# Mutating a nanobody against gamma-glutamylcyclotransferase

The target is a gamma-glutamylcyclotransferase from Alphaproteobacteria, possibly one domain of the full protein.

Target sequence: MTSDVDPERVILLFSYGTLQDPAVQLACFGRLLTGEPDTVAGYRRGTITIVEAGAPDPATYPILDASDDANDRVAGVVLTLDQAGLARADDYEGPEYRRVRVRTQSGRDAWVYIRA

Starting nanobody (VHH): QVKLQESGGGLVQPGESLTLSCAVSVRISSFNGLGWYRQAPGKQREMVASIFSLGAIVYLDSVKGRFTVSRDNTKNTVKLQMNSLKPEDTAIYYCNALKAKGNLASHYWGQGTQVTVSS

Computed backbone of the complex, before any changes:
């Protein structure tokens, strides 16, 4: 979708993973984010194992895949960001994830990170 | 392997002070967050005081003005100065380090040190 920055635009991010952790928010954004519970349909929650340079062991994290079953649902939290926050979220999520637009079950247009 | 070791806990009277120290086995400058959590019996573990790489220093409301978190990059230590201790500060205190990058959020925990403030 658009890569243009609109300073009047509220940016919503549906988080099903570690961005819900207050410590991660403070580390990545320098502040706590407002969040509202929500769900996304048509996706399936799975896991991915990531080997981080310098880490002692591989770690497992949640990841979404598009689902053939439109009734599949994923619970999470919609976080409110600005453009700088979205850029920081992109830096945080890394190359195993790509960002797509979704319409949440509450009717919100949000970004979500899914399997790249 | 990242290892965190707490020291300095103990039994004190209300109004007294304690200094908790956490020795970290690797350079602490590599972490995005460093600080202290606590868990009282029957309660969830909560952040007490943490220093974040973007410059935020965050305190639990009930400890603001009494507790001070600091770090020493040369000694690879994180400290919590606890002044004016109250019985409600009684808990196991855990040192925590956070790496948050590349969709990774790795919390590293110590074994905990007991702080008991008698009434």
């Amino acid at each position: 979708m658009t890569s243009d920055v609109d300073p009047e635009r509220v940016i919503l991010l549906f988080s099903y993973g570690t961005l819900q952790d207050p410590a991660v928010q403070l580390a990545c954004f320098g502040r706590l984010l407002t969040g509202e519970p929500d769900t996304v349909a048509g996706y399936r929650r799975g896991t991915i194992t990531i080997v981080e340079a310098g880490a002692p062991d591989p770690a497992t994290y949640p990841i979404l895949d598009a689902s053939d079953d439109a009734n599949d649902r994923v619970a999470g939290v919609v976080l409110t960001l600005d453009q700088a926050g979205l850029a920081r979220a992109d830096d945080y999520e890394g190359p195993e994830y790509r960002r797509v637009r979704v319409r949440t079950q509450s009717g919100r247009d949000a970004w979500v990170y899914i399997r790249a | 392997q990242v290892k965190l070791q707490e020291s300095g806990g103990g039994l004190v009277q209300p109004g007294e002070s304690l200094t908790l120290s956490c020795a970290v086995s690797v350079r602490i400058s590599s972490f995005n967050g460093l600080g202290w959590y606590r868990q009282a019996p029957g309660k969830q573990r909560e952040m007490v005081a943490s220093i974040f790489s973007l410059g935020a220093i965050v305190y639990l409301d009930s400890v603001k003005g009494r507790f001070t978190v600091s770090r020493d990059n040369t000694k690879n230590t994180v400290k919590l100065q606890m002044n004016s201790l109250k019985p409600e500060d009684t808990a196991i205190y855990y040192c925590n380090a956070l790496k948050a990058k590349g969709n990774l959020a790795s919390h590293y925990w110590g074994q905990g040190t007991q702080v008991t403030v008698s009434s």

The site spans a helical stretch around target Ala23, Leu26 and Ala27, met mainly by the binder's CDR2 loop, and a region around target Tyr61, Tyr92 and Glu93, met by CDR3. Numbering is sequential along each chain and follows no antibody scheme.

All structures and binding changes here are computed, and none is confirmed by measurement. Each mutant is built on, and compared with, the working design, the best so far. Mutations always name binder residues.

## p.Gly102Trp + p.Ala105Tyr

What happens to binding when the binder carries p.Gly102Trp + p.Ala105Tyr?

Predicted binding deteriorates. In CDR3, Gly102 makes a backbone hydrogen bond with target Tyr92, and Ala105 rests against target Thr18. The mutant has no reliable pose. Large rings may crowd these spots, though neither mutation can be singled out.

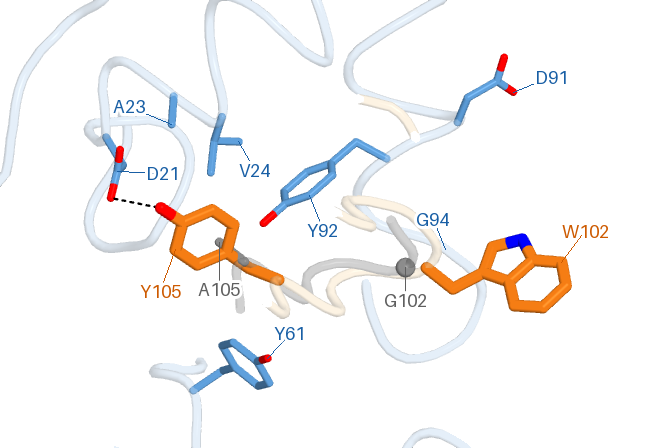
The p.Gly102Trp + p.Ala105Tyr sites near target Val24, Tyr61 and Tyr92, with old side chains gray, new ones orange and target residues blue. Each close-up shows one of several predicted models, with close polar atoms joined by dashes; the text goes by what most predictions agree on, which may be fewer bonds.

## p.Leu98Gly + p.Asn103Gly

Does p.Leu98Gly + p.Asn103Gly sacrifice binding strength?

Yes, a great deal, by prediction. In CDR3, Leu98 covers target Ala23 and Val24, while Asn103 hydrogen-bonds to target Tyr92 and Tyr97. Glycines remove both side chains and probably loosen the loop, and the model finds no convincing placement.

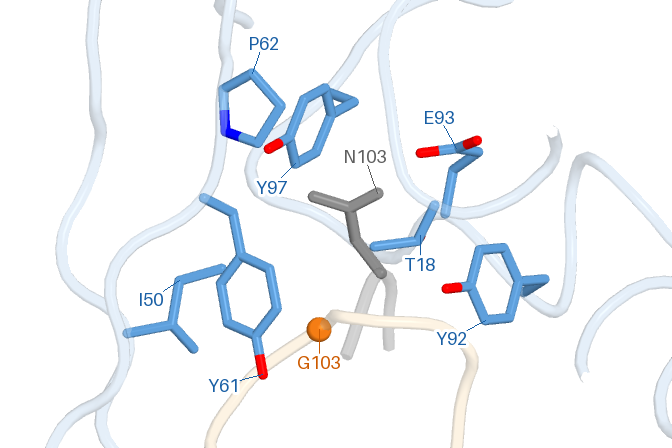
The p.Asn103Gly mutation, overlaid on the earlier pose, near target Tyr92, Glu93 and Tyr97.

## p.Ala56Leu + p.Ser106Arg

Is p.Ala56Leu + p.Ser106Arg an upgrade over the working design?

Yes, it is a predicted upgrade and becomes the working design. Ala56 in CDR2 and Ser106 in CDR3 hardly reach the target. Leu56 now nestles against target Leu26 and Gly30, and Arg106 hydrogen-bonds to the backbone of target Asp57. Either longer side chain could supply the gain.

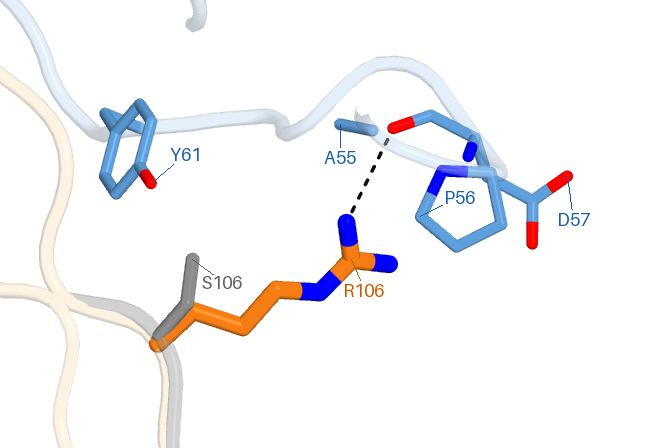
The p.Ser106Arg mutation beside target Pro56, Asp57 and Tyr61.

## p.His107Tyr

How does binding respond to p.His107Tyr?

It is expected to weaken. Like histidine, Tyr107 in CDR3 hydrogen-bonds to target Asp21, and it adds packing there and on target Ala23. However, binder Leu98 loses target Val24, suggesting that the larger ring disturbs its neighbor.

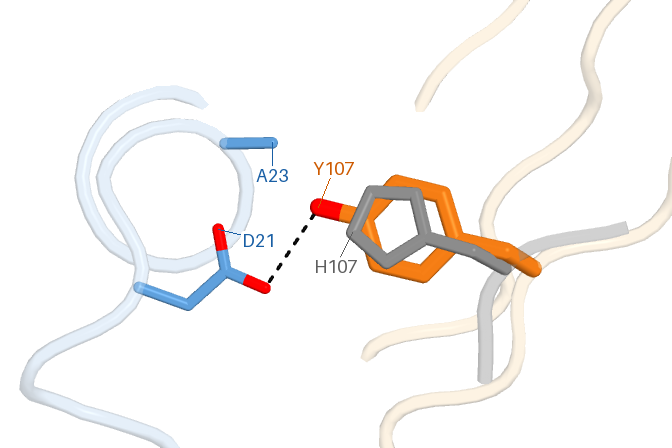
The p.His107Tyr mutation beside target Asp21 and Ala23.

## p.Arg106Asp + p.His107Tyr

Does p.Arg106Asp + p.His107Tyr cost binding strength?

Yes, computed strength falls. Asp106 gives up arginine's bond to target Asp57, while Tyr107 keeps the bond to target Asp21. Binder Phe52 and Leu98 lose target Ala23 and Val24, respectively. A new salt bridge from binder Lys101 to target Asp91 apparently fails to compensate.

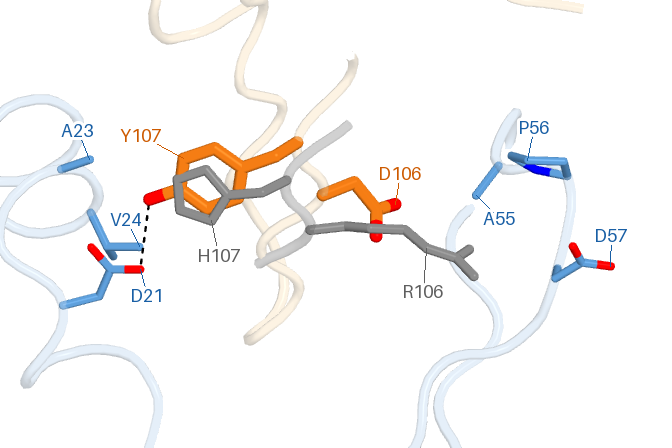
The p.Arg106Asp + p.His107Tyr sites near target Asp21, Ala23 and Asp57.

## p.Phe52Tyr + p.Leu98Tyr + p.Arg106Lys

Is p.Phe52Tyr + p.Leu98Tyr + p.Arg106Lys a step up?

No, it is a large predicted downgrade, without a dependable pose. Phe52 in CDR2 and Leu98 normally cover the nonpolar target patch of Ala23, Val24, Leu26 and Ala27. Tyrosine hydroxyls may suit it poorly, and lysine may not reproduce arginine's bond to target Asp57.

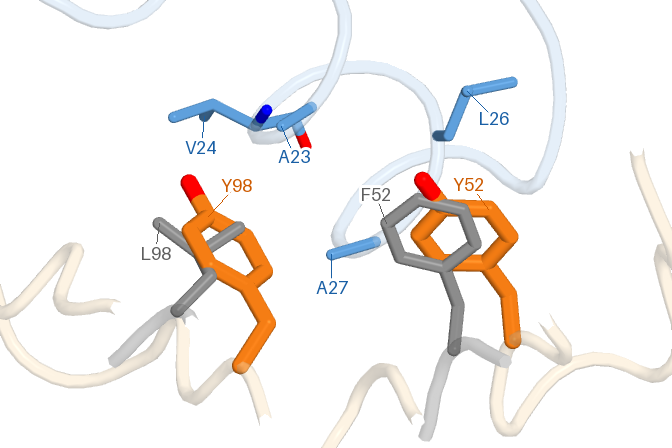
The p.Phe52Tyr + p.Leu98Tyr sites near target Ala23, Val24, Leu26 and Ala27.

## p.Arg106Asp

What happens to binding with p.Arg106Asp alone?

Predicted binding deteriorates sharply. Aspartate cannot donate arginine's hydrogen bond to the backbone of target Asp57, and that acidic residue may repel it. Binder Asn103 also loses its backbone bond with target Tyr92. The contacts do not settle why the loss is milder alongside Tyr107.

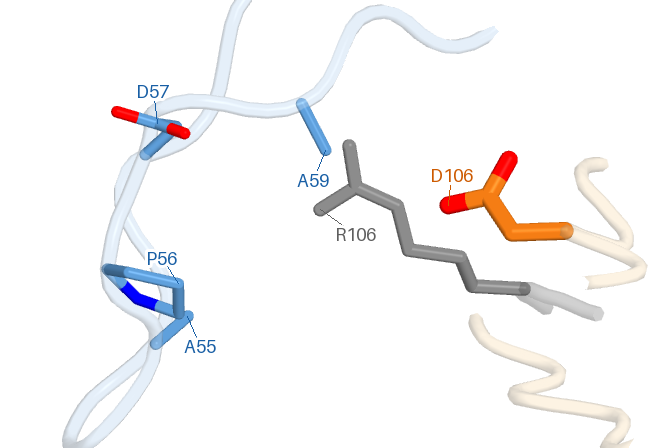
The p.Arg106Asp mutation near target Pro56, Asp57 and Ala59.

## p.Leu54Ile + p.Gly102Ile + p.Leu104Arg

Does p.Leu54Ile + p.Gly102Ile + p.Leu104Arg sacrifice strength?

No, modelled strength improves, and all three mutations enter the working design. Gly102 by now only grazes target Tyr92, whereas Ile102 settles among target Leu19, Cys28, Phe29, Ala89, Tyr92, Glu93 and Tyr113, with backbone bonds to target Thr18, Leu19 and Glu93.

In CDR3, Arg104 keeps leucine's contact with target Tyr61 and adds salt bridges to target Glu52 and Glu96. In CDR2, position 54 trades target Arg88 for Gly30. Filling the largely hydrophobic pocket at 102 is a plausible explanation, but that mutation is not isolated.

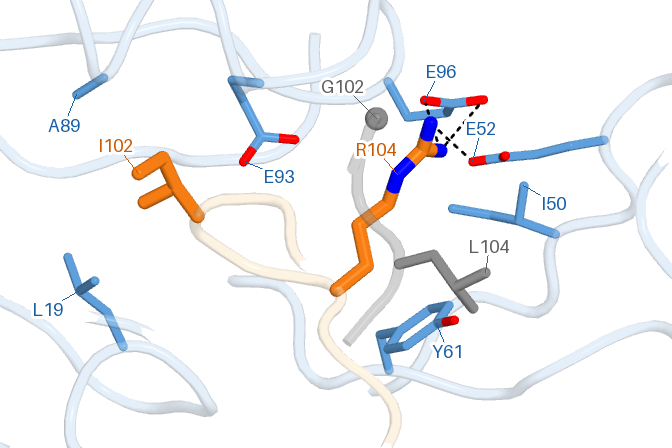
The p.Gly102Ile + p.Leu104Arg sites among target Leu19, Glu52, Ala89 and Glu96.

## p.Phe52Pro + p.Ile102His

Is p.Phe52Pro + p.Ile102His an upgrade?

No, it is a steep predicted downgrade. Pro52 keeps target Leu26 but loses Ala27. The more polar His102 abandons isoleucine's pocket, making only a backbone bond with target Tyr92, and binder Leu56 loses its contacts. Both mutations remove nonpolar packing, so either could be responsible.

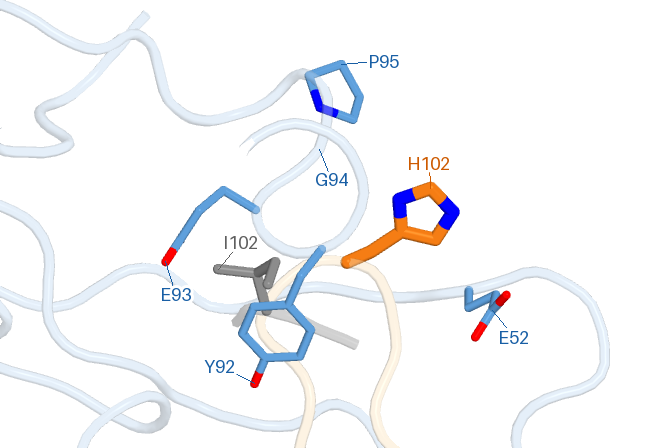
The p.Ile102His mutation near target Tyr92 and Glu93, with the old binder overlaid on the new pose.

## p.Phe52Lys

What does p.Phe52Lys do to binding?

Binding is predicted to decline. Lysine still touches target Leu26 and Ala27, but binder Met47 loses target Ala23, and binder Leu56 and Val58 lose target Leu26. Despite new contacts elsewhere, a flexible, charged chain seems to support this hydrophobic cluster less well than phenylalanine.

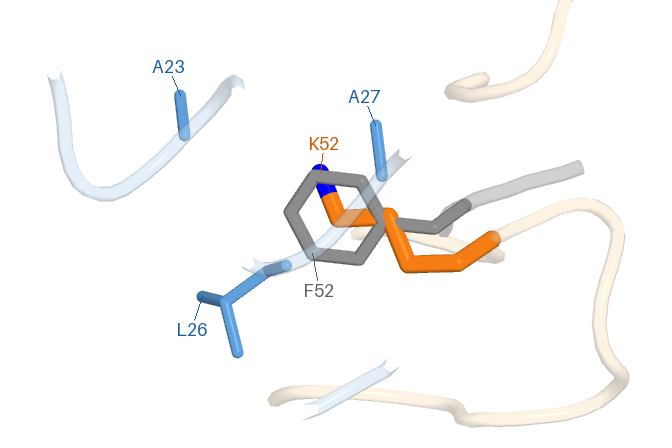
The p.Phe52Lys mutation beside target Ala23, Leu26 and Ala27.

## p.Arg104Leu

Does p.Arg104Leu give up binding strength?

No, computed strength rises, and the restored leucine joins the working design. It forfeits arginine's salt bridges but keeps the packing on target Ile50, Tyr61 and Tyr97. The backbones of Leu104 and binder Ala105 gain bonds to target Tyr61, and binder Lys99 takes over target Glu52. These nonpolar and aromatic surroundings appear to favor leucine over a charge.

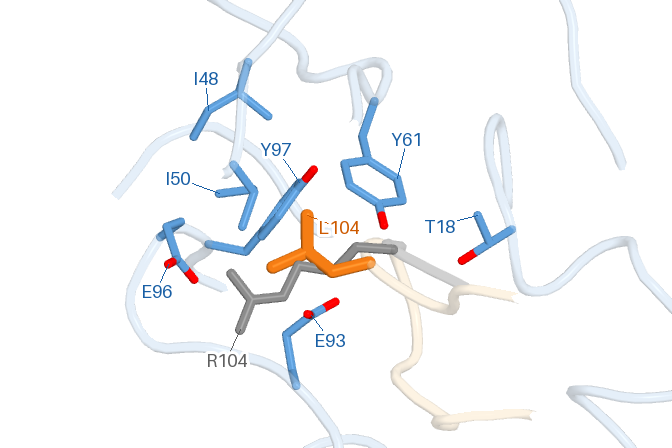
The p.Arg104Leu mutation among target Ile50, Tyr61 and Tyr97.

## p.Leu104Tyr + p.Tyr108Phe

Does p.Leu104Tyr + p.Tyr108Phe improve on the working design?

No, it is a predicted downgrade. Tyr104 adds a hydrogen bond to target Glu96 but loses leucine's backbone bonds to target Thr18 and Tyr61. In CDR3, Phe108 lacks the hydroxyl that bonds to target Glu52, and binder Lys99 loses its salt bridge there. These losses may outweigh the new contacts.

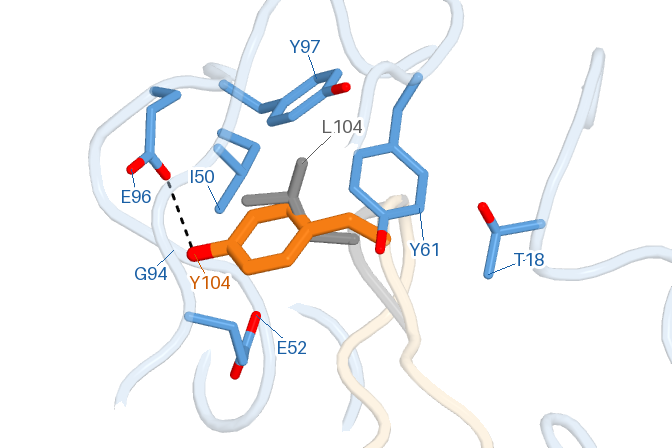
The p.Leu104Tyr mutation among target Tyr61, Glu96 and Tyr97.

## p.Ile54Ser + p.Ala100Ser

How does binding fare with p.Ile54Ser + p.Ala100Ser?

It is expected to weaken greatly. Ser54 loses isoleucine's hold on target Phe29 and Gly30. In CDR3, Ser100 swaps alanine's packing on target Tyr92 for glancing contacts, and binder Ile102 loses its backbone bond with target Leu19. Small polar groups probably replace this nonpolar packing poorly.

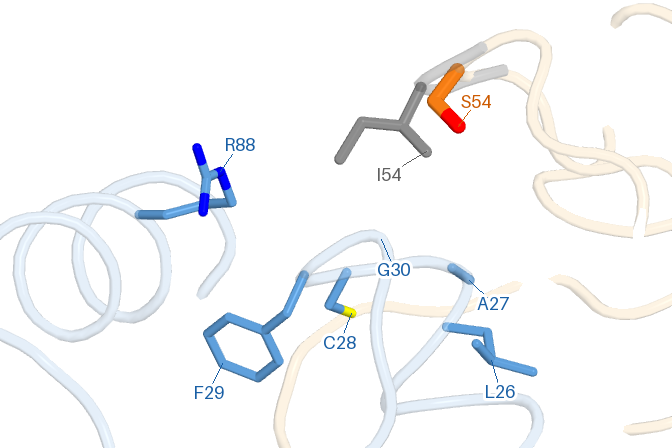
The p.Ile54Ser mutation near target Phe29 and Gly30.

## p.Ile54Leu + p.Leu98Ile + p.Asn103Gln

Does p.Ile54Leu + p.Leu98Ile + p.Asn103Gln sacrifice strength?

Yes, the predicted loss is large. Leu54 exchanges target Gly30 for Arg88, Ile98 loses target Val24, and the longer Gln103 lacks asparagine's side-chain bond to target Glu93. Binder Ile102 also loses its backbone bonds to target Thr18 and Leu19. Since the chemistry changes so little, shape probably matters here.

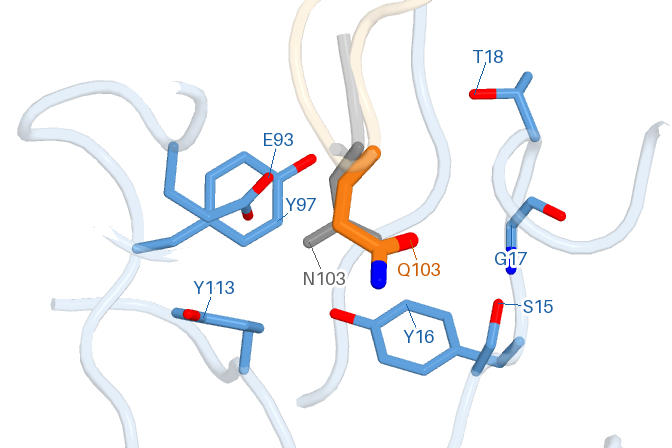
The p.Asn103Gln mutation near target Tyr16, Glu93 and Tyr97.

## p.Lys101Arg + p.Arg106Gly

Is p.Lys101Arg + p.Arg106Gly an upgrade?

No, it is a major predicted downgrade. In CDR3, Arg101 forms a salt bridge with target Glu52, whereas lysine only skims the surface. Gly106, however, loses arginine's contacts with target Asp57 and Ala59, and binder Ala105 loses its bond to target Tyr61. Removing Arg106 is the likelier cause, given the result of p.Arg106Asp.

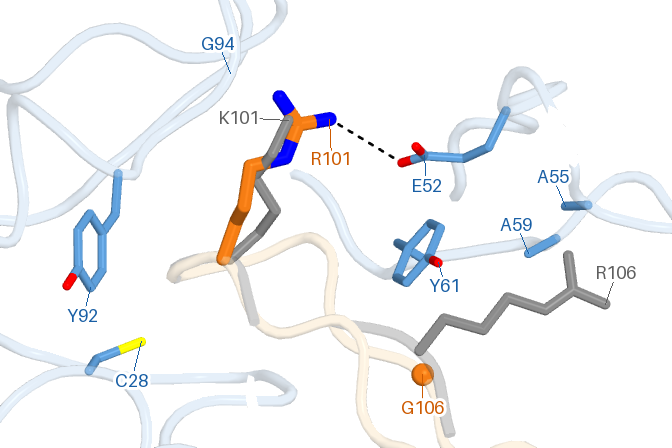
The p.Lys101Arg + p.Arg106Gly sites near target Glu52, Ala59 and Tyr61.

## p.Ile102Val + p.Leu104Ile

What happens to binding with p.Ile102Val + p.Leu104Ile?

Modelled binding deteriorates. The shorter Val102 retains only target Ala89 and Tyr113 from isoleucine's pocket. Ile104 packs like leucine, but both positions lose their backbone bonds, and binder Ala105 loses target Thr18 and Val24. An underfilled pocket or altered branching could unseat the loop.

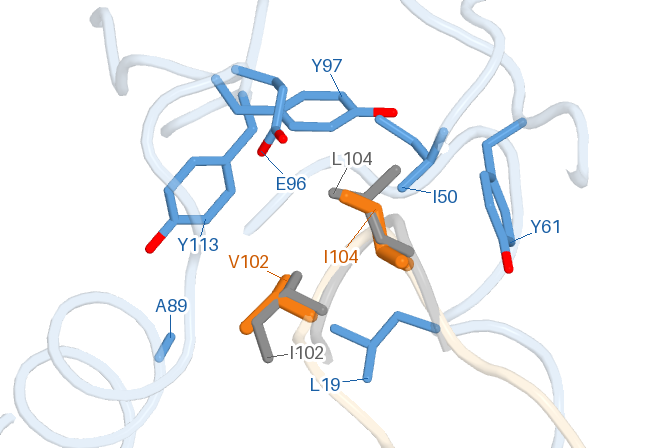
The p.Ile102Val + p.Leu104Ile sites among target Leu19, Tyr61, Ala89 and Tyr113.

## p.Asn32Phe + p.Leu56Tyr + p.Ala100Asn

Does p.Asn32Phe + p.Leu56Tyr + p.Ala100Asn cost strength?

Yes, heavily, by prediction. Asn32 in CDR1 brushes target Ala27 and Tyr92, Leu56 lies against target Leu26 and Gly30, and Ala100 meets target Tyr92. All three replacements are larger and may cause crowding, but without a trustworthy pose the cause stays uncertain.

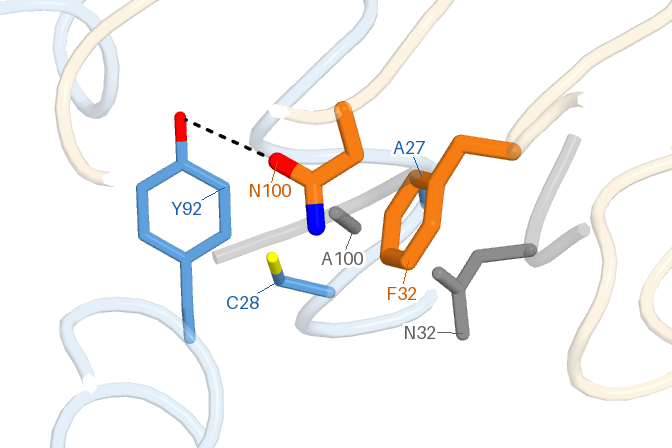
The p.Asn32Phe + p.Ala100Asn sites near target Ala27, Cys28 and Tyr92.

## p.Asn103Gly + p.Ala105Leu + p.Arg106Ser

Is p.Asn103Gly + p.Ala105Leu + p.Arg106Ser a step up?

No, it is a large predicted downgrade, and its placement is unresolved. The mutant removes the side chains that bond to target Glu93 and Asp57, and adds bulk where Ala105 fits against target Thr18 and Val24. Any of these could contribute.

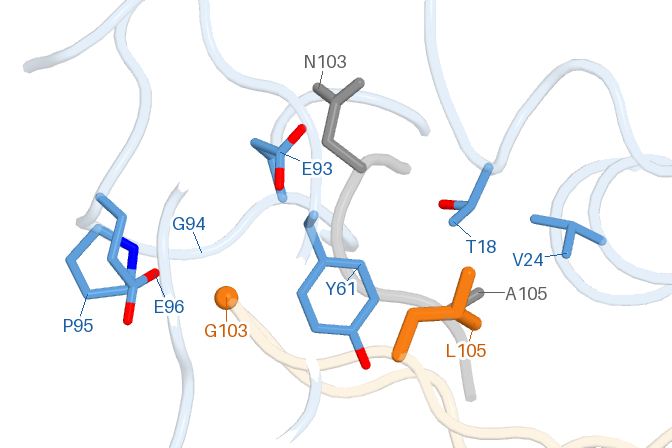
The p.Asn103Gly + p.Ala105Leu sites, overlaid on the earlier pose, near target Thr18, Val24 and Glu93.

## What does this target want from a binder?

The best design carries p.Leu54Ile + p.Ala56Leu + p.Gly102Ile + p.Ser106Arg, with position 104 back at leucine. Its predicted binding is far better than the starting nanobody's, and its interface is modelled with confidence.

Final sequence: QVKLQESGGGLVQPGESLTLSCAVSVRISSFNGLGWYRQAPGKQREMVASIFSIGLIVYLDSVKGRFTVSRDNTKNTVKLQMNSLKPEDTAIYYCNALKAKINLARHYWGQGTQVTVSS

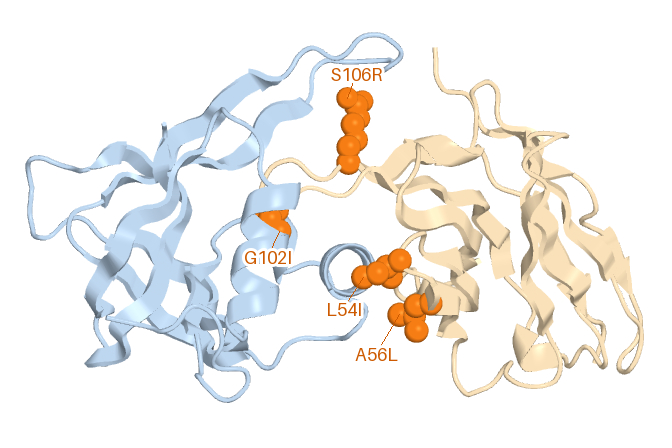
The final complex, with the target pale blue, the binder pale orange and side chains that differ from the start as orange spheres.

The predictions favor closely fitting hydrophobic side chains. Binder Ile102 fills the pocket around target Leu19, Phe29 and Tyr113, and Leu104 lies against target Ile50, Tyr61 and Tyr97. Binder Phe52, Ile54, Leu56 and Leu98 cover the target stretch from Ala23 to Gly30, while small alanines at 100 and 105 appear to suit their spaces.

Around this packing, the predictions favor polar partners for the target's acidic residues: binder Arg106 for the Asp57 backbone, His107 for Asp21, Asn103 for Glu93, and Lys99 and Tyr108 for Glu52. They also favor preserving CDR3's backbone bonds to target Thr18, Leu19 and Tyr61.

Single mutations argue against lysine at 52, arginine at 104, aspartate at 106 and tyrosine at 107. Combined mutations suggest, less directly, avoiding glycine in place of contacting CDR3 side chains, extra bulk at 100 or 105, and changes to the shape of Ile102.